# Tuning a minibinder against a YtkA-like domain

The starting design is a 94-residue minibinder that lays two helices against a YtkA-like domain-containing protein from Bacillaceae. All structures and outcomes here are computed predictions, not measurements.

Target sequence: MKKIMLFCTMFIMLAGCGKEEDIPQMLNVDLAVNPIQGEMKEPVKFQAKVAYGDEKVKDADDVSFEIWLANSDDHDKIAAKHKGNGIYEIEKTFDEEGTYYVYAHVTARDMHSMPKEEFVIGKPSPPEQNDGNKEMDEMDDMNEKDMN

Starting binder: MSRRERRERRERIRRLLIQLLGNFDQLFRNFKENPTKENRRYALRSAKLMIRVNKKIGAKEPIRMLRLIERGEYDAFDLEEFIAKMKEVIESLQ

This is the structural model for those sequences.
């Protein structure tokens, strides 16, 4: 009698083993910038929605936004606040026109994710050039005349 | 596992590989730009996770390439070729 019950218990446990636990979970970060085409002195919202599988990550170890203007070595890194349900946000205004980039840096669940987005304030920047100062200056002069 | 369950599992793996590839691409580029111990660890952990998932579908070439990272042979790892190979694997799972 008891041996039959042990067999039934084992079959139940084995039937539960063939599930999706075989497929690992990963940290997902959905980076949104609103608006993607903004204006000087008007707010832009940066949002990271952080999940681990289906779990909304409310306790990320670190969430920050690294923001910079194209062709600039000056990168702002700003810590975000958790707004609830795995949503982390900042709001920022900009005093200079051009093409900007943002990384959302997220560390959670012993993983790191850093999605990148592009956005524009006013007119977009000129395309990036070679990093030589003399060559860059000459190309900027030529491009300005050719573009007009 | 039924035929339907195998198709559903394959689709879940396909979606996961798309996400893992994007994450790995950024982590590896960040490591190459700023080779700190922490950035190396993030890239390595991402590579190991991709190995685990590729093993479930028998994708040998991506695994072989990712093992260069496990061995610390970063200069031998061709990121653009790896991305192209992974896109082929992902496409084959449709």
């Amino acid at each position: 009698m008891k041996k039959i019950m042990l067999f039934c218990t084992m079959f139940i446990m084995l039937a539960g083993c063939g599930k999706e636990e075989d497929i690992p979970q990963m940290l997902n970060v959905d980076l949104a910038v609103n608006p993607i085409q903004g204006e000087m002195k008007e707010p832009v919202k940066f949002q990271a929605k952080v999940a681990y599988g289906d779990e909304k990550v409310k306790d990320a170890d670190d969430v920050s936004f690294e923001i910079w203007l194209a062709n600039s070595d000056d990168h702002d890194k700003i810590a975000a606040k958790h707004k609830g349900n795995g949503i982390y946000e900042i709001e920022k205004t900009f005093d200079e026109e051009g093409t900007y980039y943002v990384y959302a840096h997220v560390t959670a669940r012993d993983m790191h994710s850093m999605p990148k987005e592009e956005f524009v304030i006013g007119k977009p920047s000129p395309p990036e050039q070679n990093d030589g100062n003399k060559e860059m200056d000459e190309m900027d002069d030529m491009n300005e005349k050719d573009m007009n | 596992m039924s035929r339907r369950e195998r198709r559903e599992r394959r689709e879940r793996i396909r979606r996961l590989l798309i996400q893992l590839l994007g994450n790995f691409d950024q982590l590896f580029r960040n490591f190459k730009e700023n080779p700190t111990k922490e950035n190396r660890r993030y890239a390595l952990r991402s590579a190991k996770l991709m190995i685990r998932v590729n093993k479930k579908i028998g994708a040998k070439e991506p695994i072989r390439m990712l093992r260069l990272i496990e061995r610390g042979e970063y200069d031998a790892f061709d990121l653009e070729e790896f991305i192209a190979k992974m896109k082929e694997v992902i496409e084959s799972l449709q």

On binder helix 1, Ile13, Leu16, Gln19, Leu20 and Asn23 line the target loop from Ile23 to Met26, while Gln26, Leu27 and Asn30 gather around target Met114. On helix 2, Arg41 and Arg45 form salt bridges with target Asp110, and Tyr42 meets target His112. Binder Leu49, Arg52 and Val53 cover target Pro24, and binder Lys56 pairs with target Asp22. This design is the first lead.

## Leucine 27 to tryptophan

Leucine 27 to tryptophan in the binder is expected to lower affinity for the target. Both side chains touch target His112 and Met114, but the binder shifts, and its Leu20 and Asn23 leave target Met26. The large ring may be hard to accommodate.

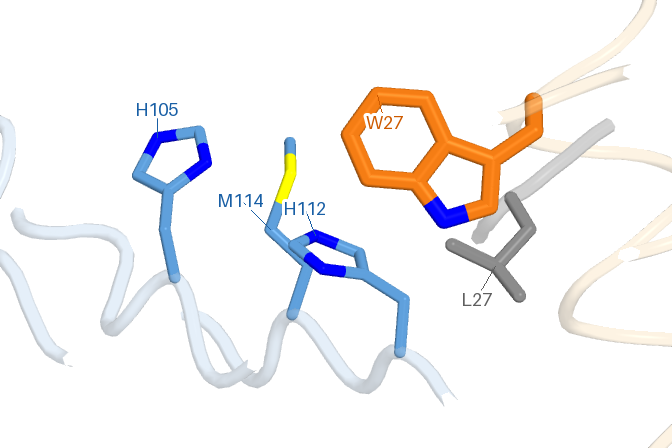
Leucine 27 to tryptophan, with the old side chain gray, the new one orange, and target His105, His112 and Met114 blue. Only one of the repeated predictions is pictured each time, with dashes for its possible hydrogen bonds; the discussion ignores those that don't recur across predictions.

## Glutamine 26 to tryptophan

The predicted verdict on glutamine 26 to tryptophan is reduced binding. The ring keeps target Met114 and adds target His105 and Met136, but binder Leu20, Asn23 and Asn30 lose packing as the pose moves. The added reach apparently does not repay that disturbance.

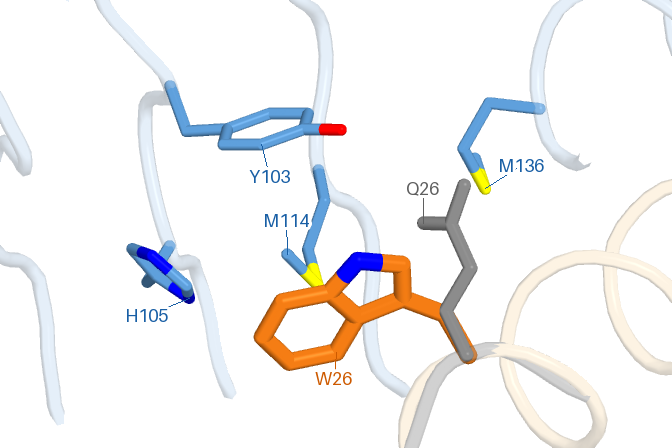
Glutamine 26 to tryptophan near target Tyr103, His105, Met114 and Met136, with the old binder overlaid on the new pose.

## Arginine 12 to phenylalanine, leucine 20 to isoleucine, lysine 56 to arginine

These swaps seem to hurt predicted binding. Binder Phe12 picks up target Met26 while position 20 loses it. Arg56 stays against target Ile23 but lacks lysine's salt bridge and hydrogen bond to target Asp22, so preserving a charge need not preserve its partner.

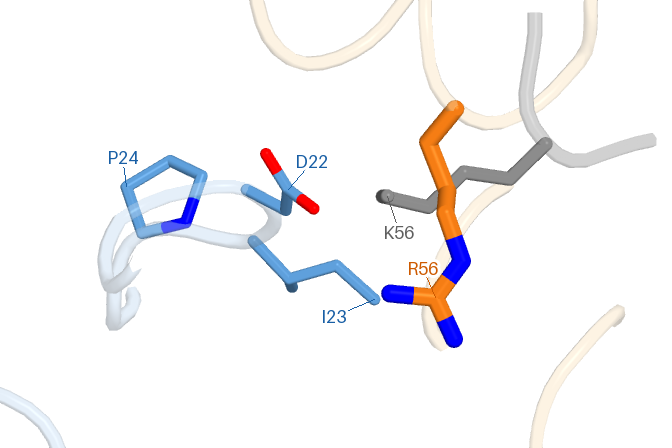
Lysine 56 to arginine beside target Asp22, Ile23 and Pro24.

## Glutamine 26 to valine, leucine 49 to methionine, lysine 56 to methionine

Modelled engagement of the target intensifies with this candidate. Binder Val26 keeps target Met114, and Met49 extends leucine's contact with target Pro24 to target Asp110 and Met111. Binder Met56 gives up its polar bonds to target Asp22 but adds target Pro24. Flexible nonpolar chains plausibly suit these loops, though no swap is isolated. All three carry forward into the current lead.

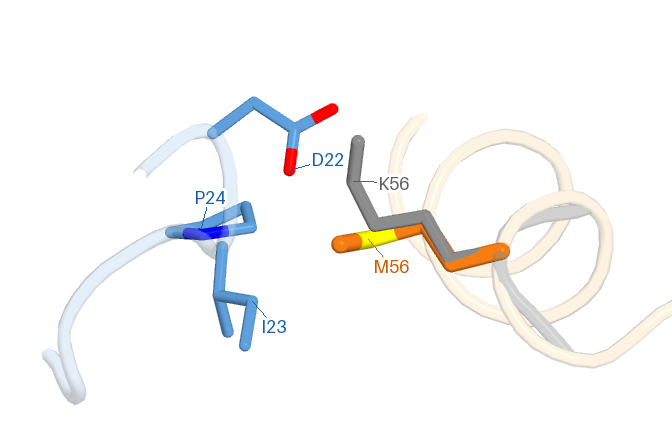
Lysine 56 to methionine near target Asp22, Ile23 and Pro24, with the old binder overlaid on the new pose.

## Methionine 49 to serine

The computed effect of methionine 49 to serine is strongly unfavorable for binding. Methionine spans target Pro24, Asp110 and Met111, whereas serine holds no lasting contact and the binder moves. Serine is probably too short and polar to link these two stretches of the target.

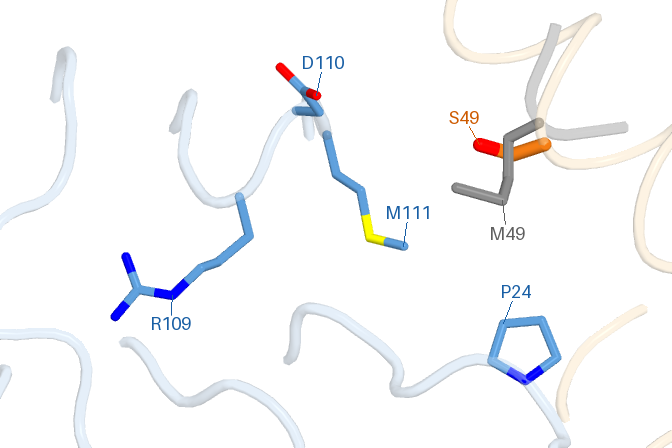
Methionine 49 to serine among target Pro24, Arg109, Asp110 and Met111.

## Isoleucine 13 to tryptophan, glutamate 38 to tryptophan, tyrosine 42 to alanine

If these swaps are introduced, binding is predicted to be severely impaired. Binder Trp13 adds target Pro24, while Trp38 trades a salt bridge with target Lys77 for contact with target His105 and His112. Binder Ala42 still touches target His112. Two bulky rings may force the accompanying shift in pose.

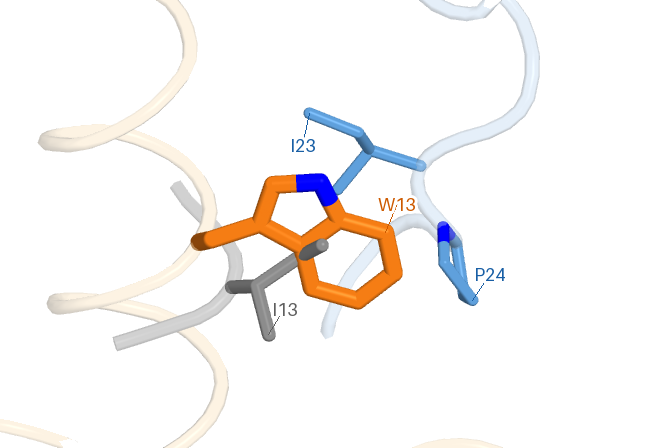
Isoleucine 13 to tryptophan beside target Ile23 and Pro24.

## Leucine 16 to isoleucine, isoleucine 18 to threonine, glutamine 19 to valine

This trio is expected to lower affinity. Binder positions 16 and 19 both keep target Met26, but Ile16 loses target Pro24, and Val19 cannot supply glutamine's hydrogen bond to the backbone of target Leu27. Either loss could matter. Position 18 has no persistent target contact in either form.

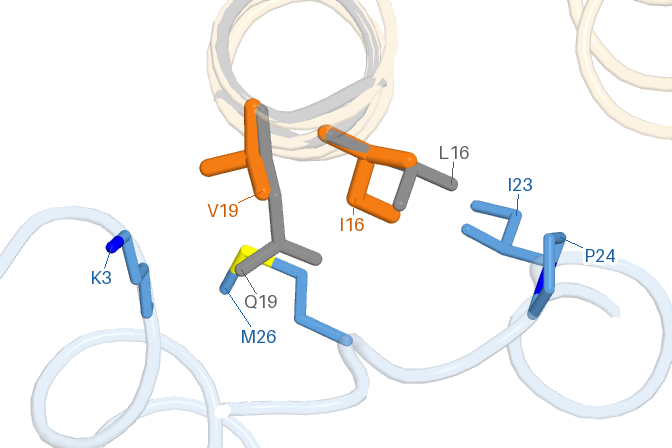
Leucine 16 to isoleucine and glutamine 19 to valine near target Ile23, Pro24 and Met26, with the old binder overlaid on the new pose.

## Asparagine 23 to tyrosine, valine 26 to tryptophan, leucine 27 to serine

The modelled verdict is reduced binding. Binder Tyr23 settles against target Met111 and His112, and Trp26 adds target His105 and His112. Ser27, however, loses leucine's hold on target His112 and Met114, and the pose changes. The neighboring rings apparently cannot compensate.

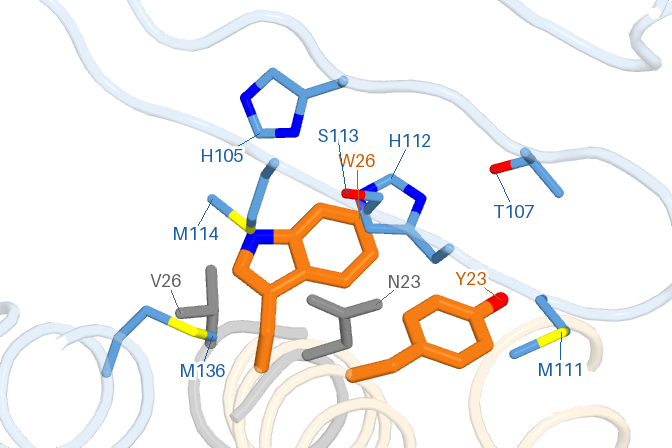
Valine 26 to tryptophan and asparagine 23 to tyrosine near target His105, Met111, His112 and Met114.

## Glutamine 19 to asparagine, methionine 49 to alanine, methionine 56 to leucine

These changes seem to hurt computed binding. Binder Asn19 misses the backbone of target Leu27, Ala49 only grazes target Asp110 and Met111, and neither Ala49 nor Leu56 retains target Pro24. Every swap shortens a side chain, which suggests a problem of reach.

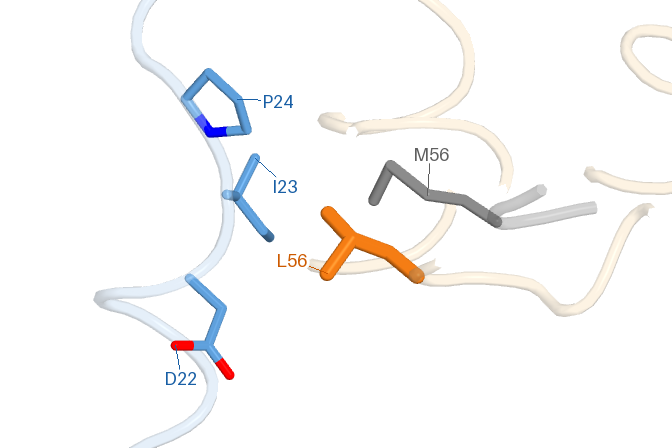
Methionine 56 to leucine beside target Asp22, Ile23 and Pro24.

## Leucine 21 to tyrosine, leucine 27 to phenylalanine, arginine 29 to methionine

Predicted engagement wanes with this candidate. Binder positions 21 and 29 stay off the interface, Phe27 keeps target His112 and Met114, and Arg45 loses its packing against target Asp110. A ring may again fit poorly at 27, but the contacts give no clear explanation.

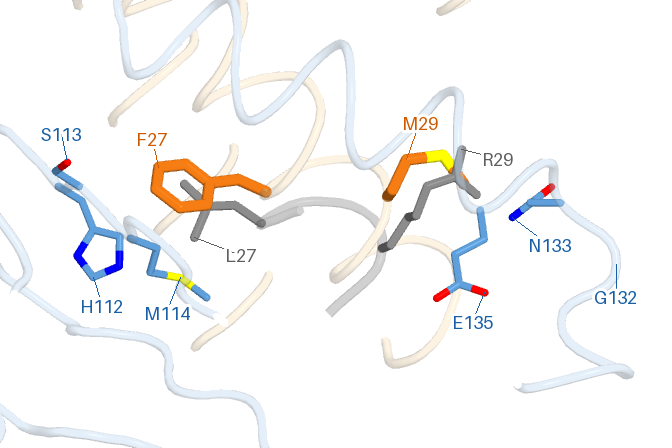
Leucine 27 to phenylalanine and arginine 29 to methionine with target His112, Met114, Asn133 and Glu135.

## Leucine 27 to isoleucine

Leucine 27 to isoleucine is expected to raise affinity greatly. Its partners remain target His112 and Met114, but elsewhere binder Leu20 gains target Met111, Asn23 packs against target Ser113, and Tyr42 hydrogen-bonds to target Lys77. Branching nearer the backbone may let both helices seat more snugly. Ile27 joins the current lead.

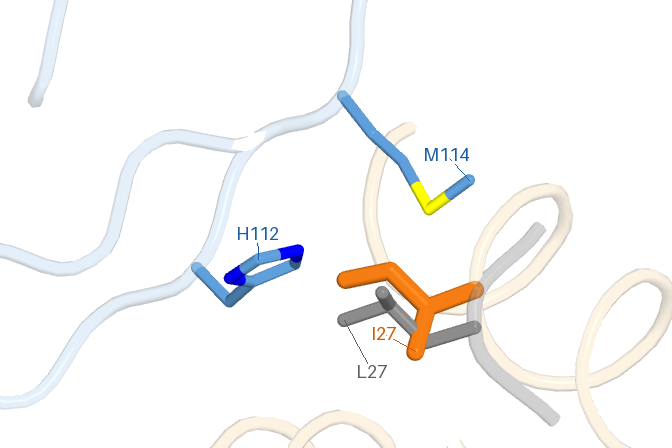
Leucine 27 to isoleucine beside target His112 and Met114.

## Arginine 9 to threonine, leucine 16 to methionine, methionine 56 to valine

The predicted verdict is sharply reduced binding. Binder Met16 adds target Gln25, but Thr9 largely withdraws from target Ile23, and Val56 loses target Asp22. Binder Leu20 also leaves target Met111. The two shorter side chains may cover this end of the site too thinly.

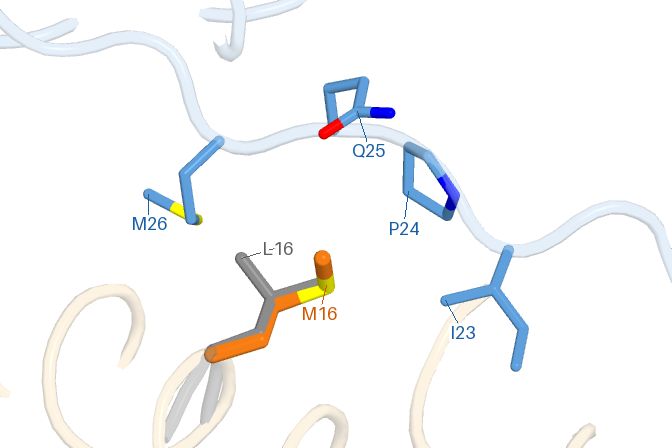
Leucine 16 to methionine near target Ile23, Pro24, Gln25 and Met26, with the old binder overlaid on the new pose.

## Glutamine 19 to arginine, asparagine 23 to serine, tyrosine 42 to threonine

These swaps seem to hurt modelled binding badly. Binder Arg19 keeps a hydrogen bond to target Asn28 but loses the one to target Leu27. Ser23 exchanges packing against target Ser113 for a bond to the backbone of target His112. Binder Thr42 loses target Lys77 and His105, probably because it lacks tyrosine's length and ring.

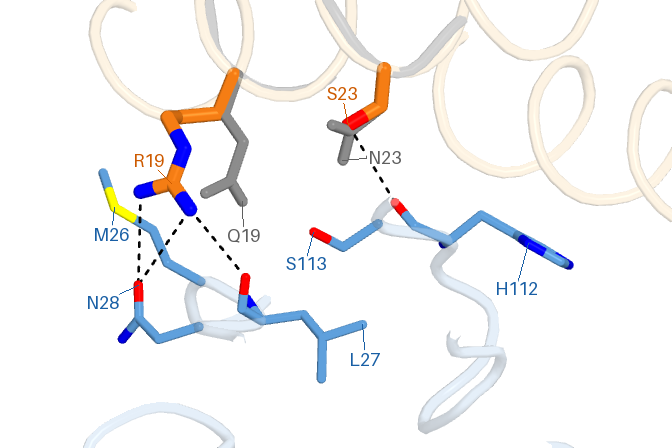
Glutamine 19 to arginine and asparagine 23 to serine near target Leu27, Asn28, His112 and Ser113, with the old binder overlaid on the new pose.

## Asparagine 23 to aspartate

With asparagine 23 to aspartate, predicted engagement persists about unchanged. The similarly shaped aspartate stays against target Ser113 and adds a hydrogen bond to it, perhaps offset by the cost of drawing a charge out of water. The current lead keeps Asn23.

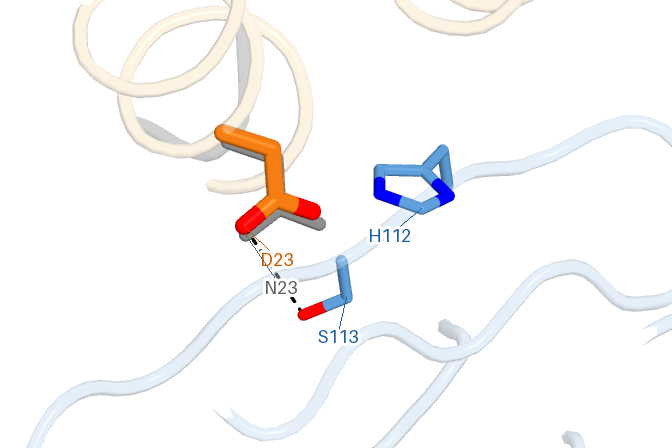
Asparagine 23 to aspartate beside target His112 and Ser113.

## Leucine 16 to glycine, glutamine 19 to serine, arginine 45 to lysine

The computed effect is strongly unfavorable for binding. Binder Gly16 gives up nearly all of leucine's contact with target Pro24 and Met26, and glycine may also loosen the helix. Ser19 loses the hydrogen bonds to target Leu27 and Asn28. Binder Lys45 keeps arginine's packing without its salt bridge to target Asp110. The individual costs cannot be separated.

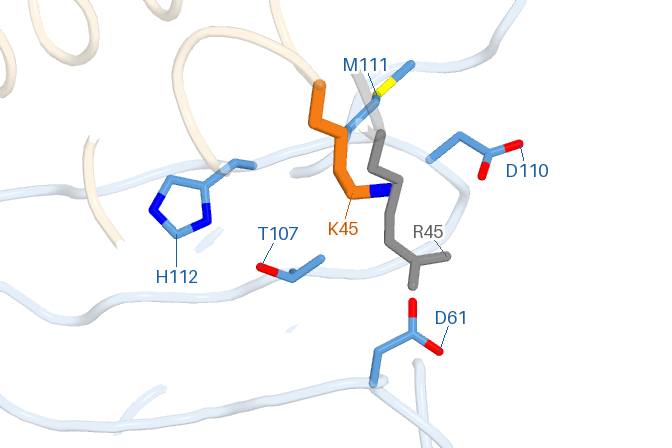
Arginine 45 to lysine among target Thr107, Asp110 and Met111.

## Arginine 12 to serine, leucine 16 to phenylalanine, leucine 20 to lysine

If these swaps are made, the prediction is a large impairment of binding. Binder Phe16 adds target Gln25 and Met111, but Ser12 only brushes target Ile23, and Lys20 loses leucine's close fit to target Met111. Extra bulk at 16 and a charge beside nonpolar surface could both contribute to the altered pose.

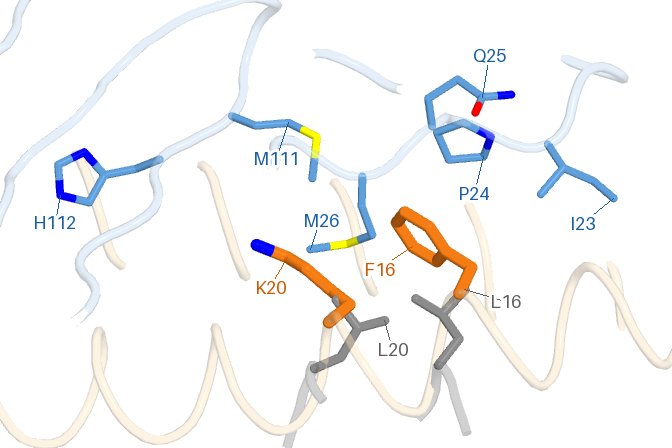
Leucine 16 to phenylalanine and leucine 20 to lysine near target Pro24, Gln25, Met26 and Met111.

## Glutamine 19 to histidine, glutamate 38 to aspartate, arginine 45 to isoleucine

This combination is expected to raise affinity. Binder His19 drops target Asn28 but keeps target Met26 and the backbone bond to target Leu27. Asp38 still pairs with target Lys77 without glutamate's close approach to the like-charged target Asp62, which now pairs with binder Arg41. Binder Ile45 rests on target Asp110 and Met111 with no salt bridge. Better charge placement may contribute, though the swaps share the credit. All three carry forward.

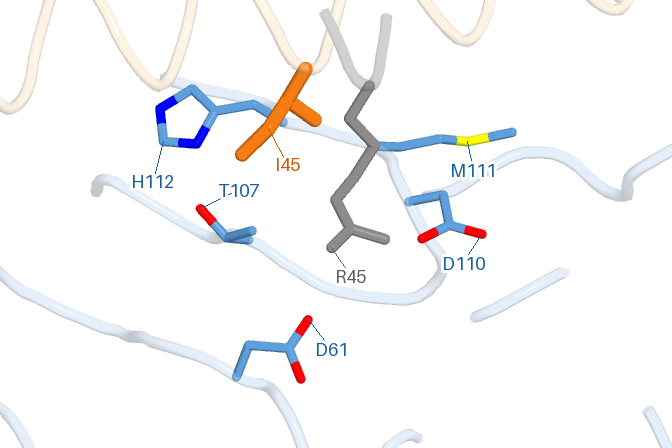
Arginine 45 to isoleucine among target Thr107, Asp110 and Met111.

## What this target wants from a binder

The best design overall combines His19, Val26, Ile27, Asp38, Ile45, Met49 and Met56. Its interface is modelled with confidence, and it is predicted to bind far better than the start.

Final binder: MSRRERRERRERIRRLLIHLLGNFDVIFRNFKENPTKDNRRYALISAKMMIRVNKMIGAKEPIRMLRLIERGEYDAFDLEEFIAKMKEVIESLQ

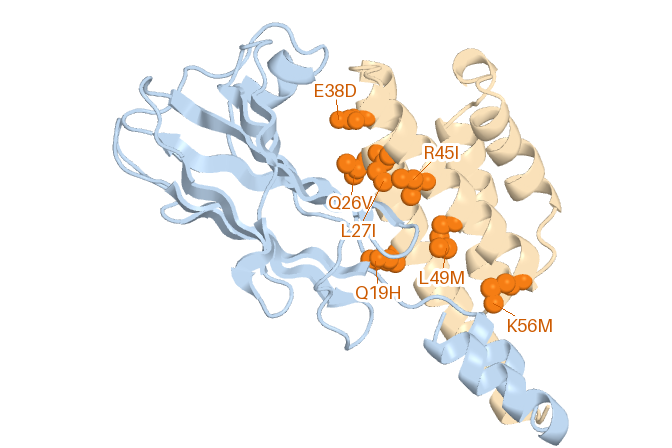
The final complex, with the target pale blue, the binder pale orange, and side chains that differ from the start as orange spheres.

The clearest preferences come from single swaps. The predictions favor isoleucine at binder position 27, against target His112 and Met114, and a long nonpolar chain such as methionine at 49, spanning target Pro24 and Met111.

With less certainty, the grouped swaps favor leucines at binder positions 16 and 20, valine at 26, isoleucine at 45 and methionine at 56. Around this nonpolar surface, they favor a hydrogen-bonding side chain at 19 that reaches the backbone of target Leu27, tyrosine at 42, and a short acid at 38 that meets target Lys77 while avoiding target Asp62.

The predictions disfavor aromatic rings at binder positions 26 and 27, and candidates that cut 16, 42 or 49 down to small residues. They favor side chains that fit while preserving their neighbors' contacts over those that merely touch more of the target.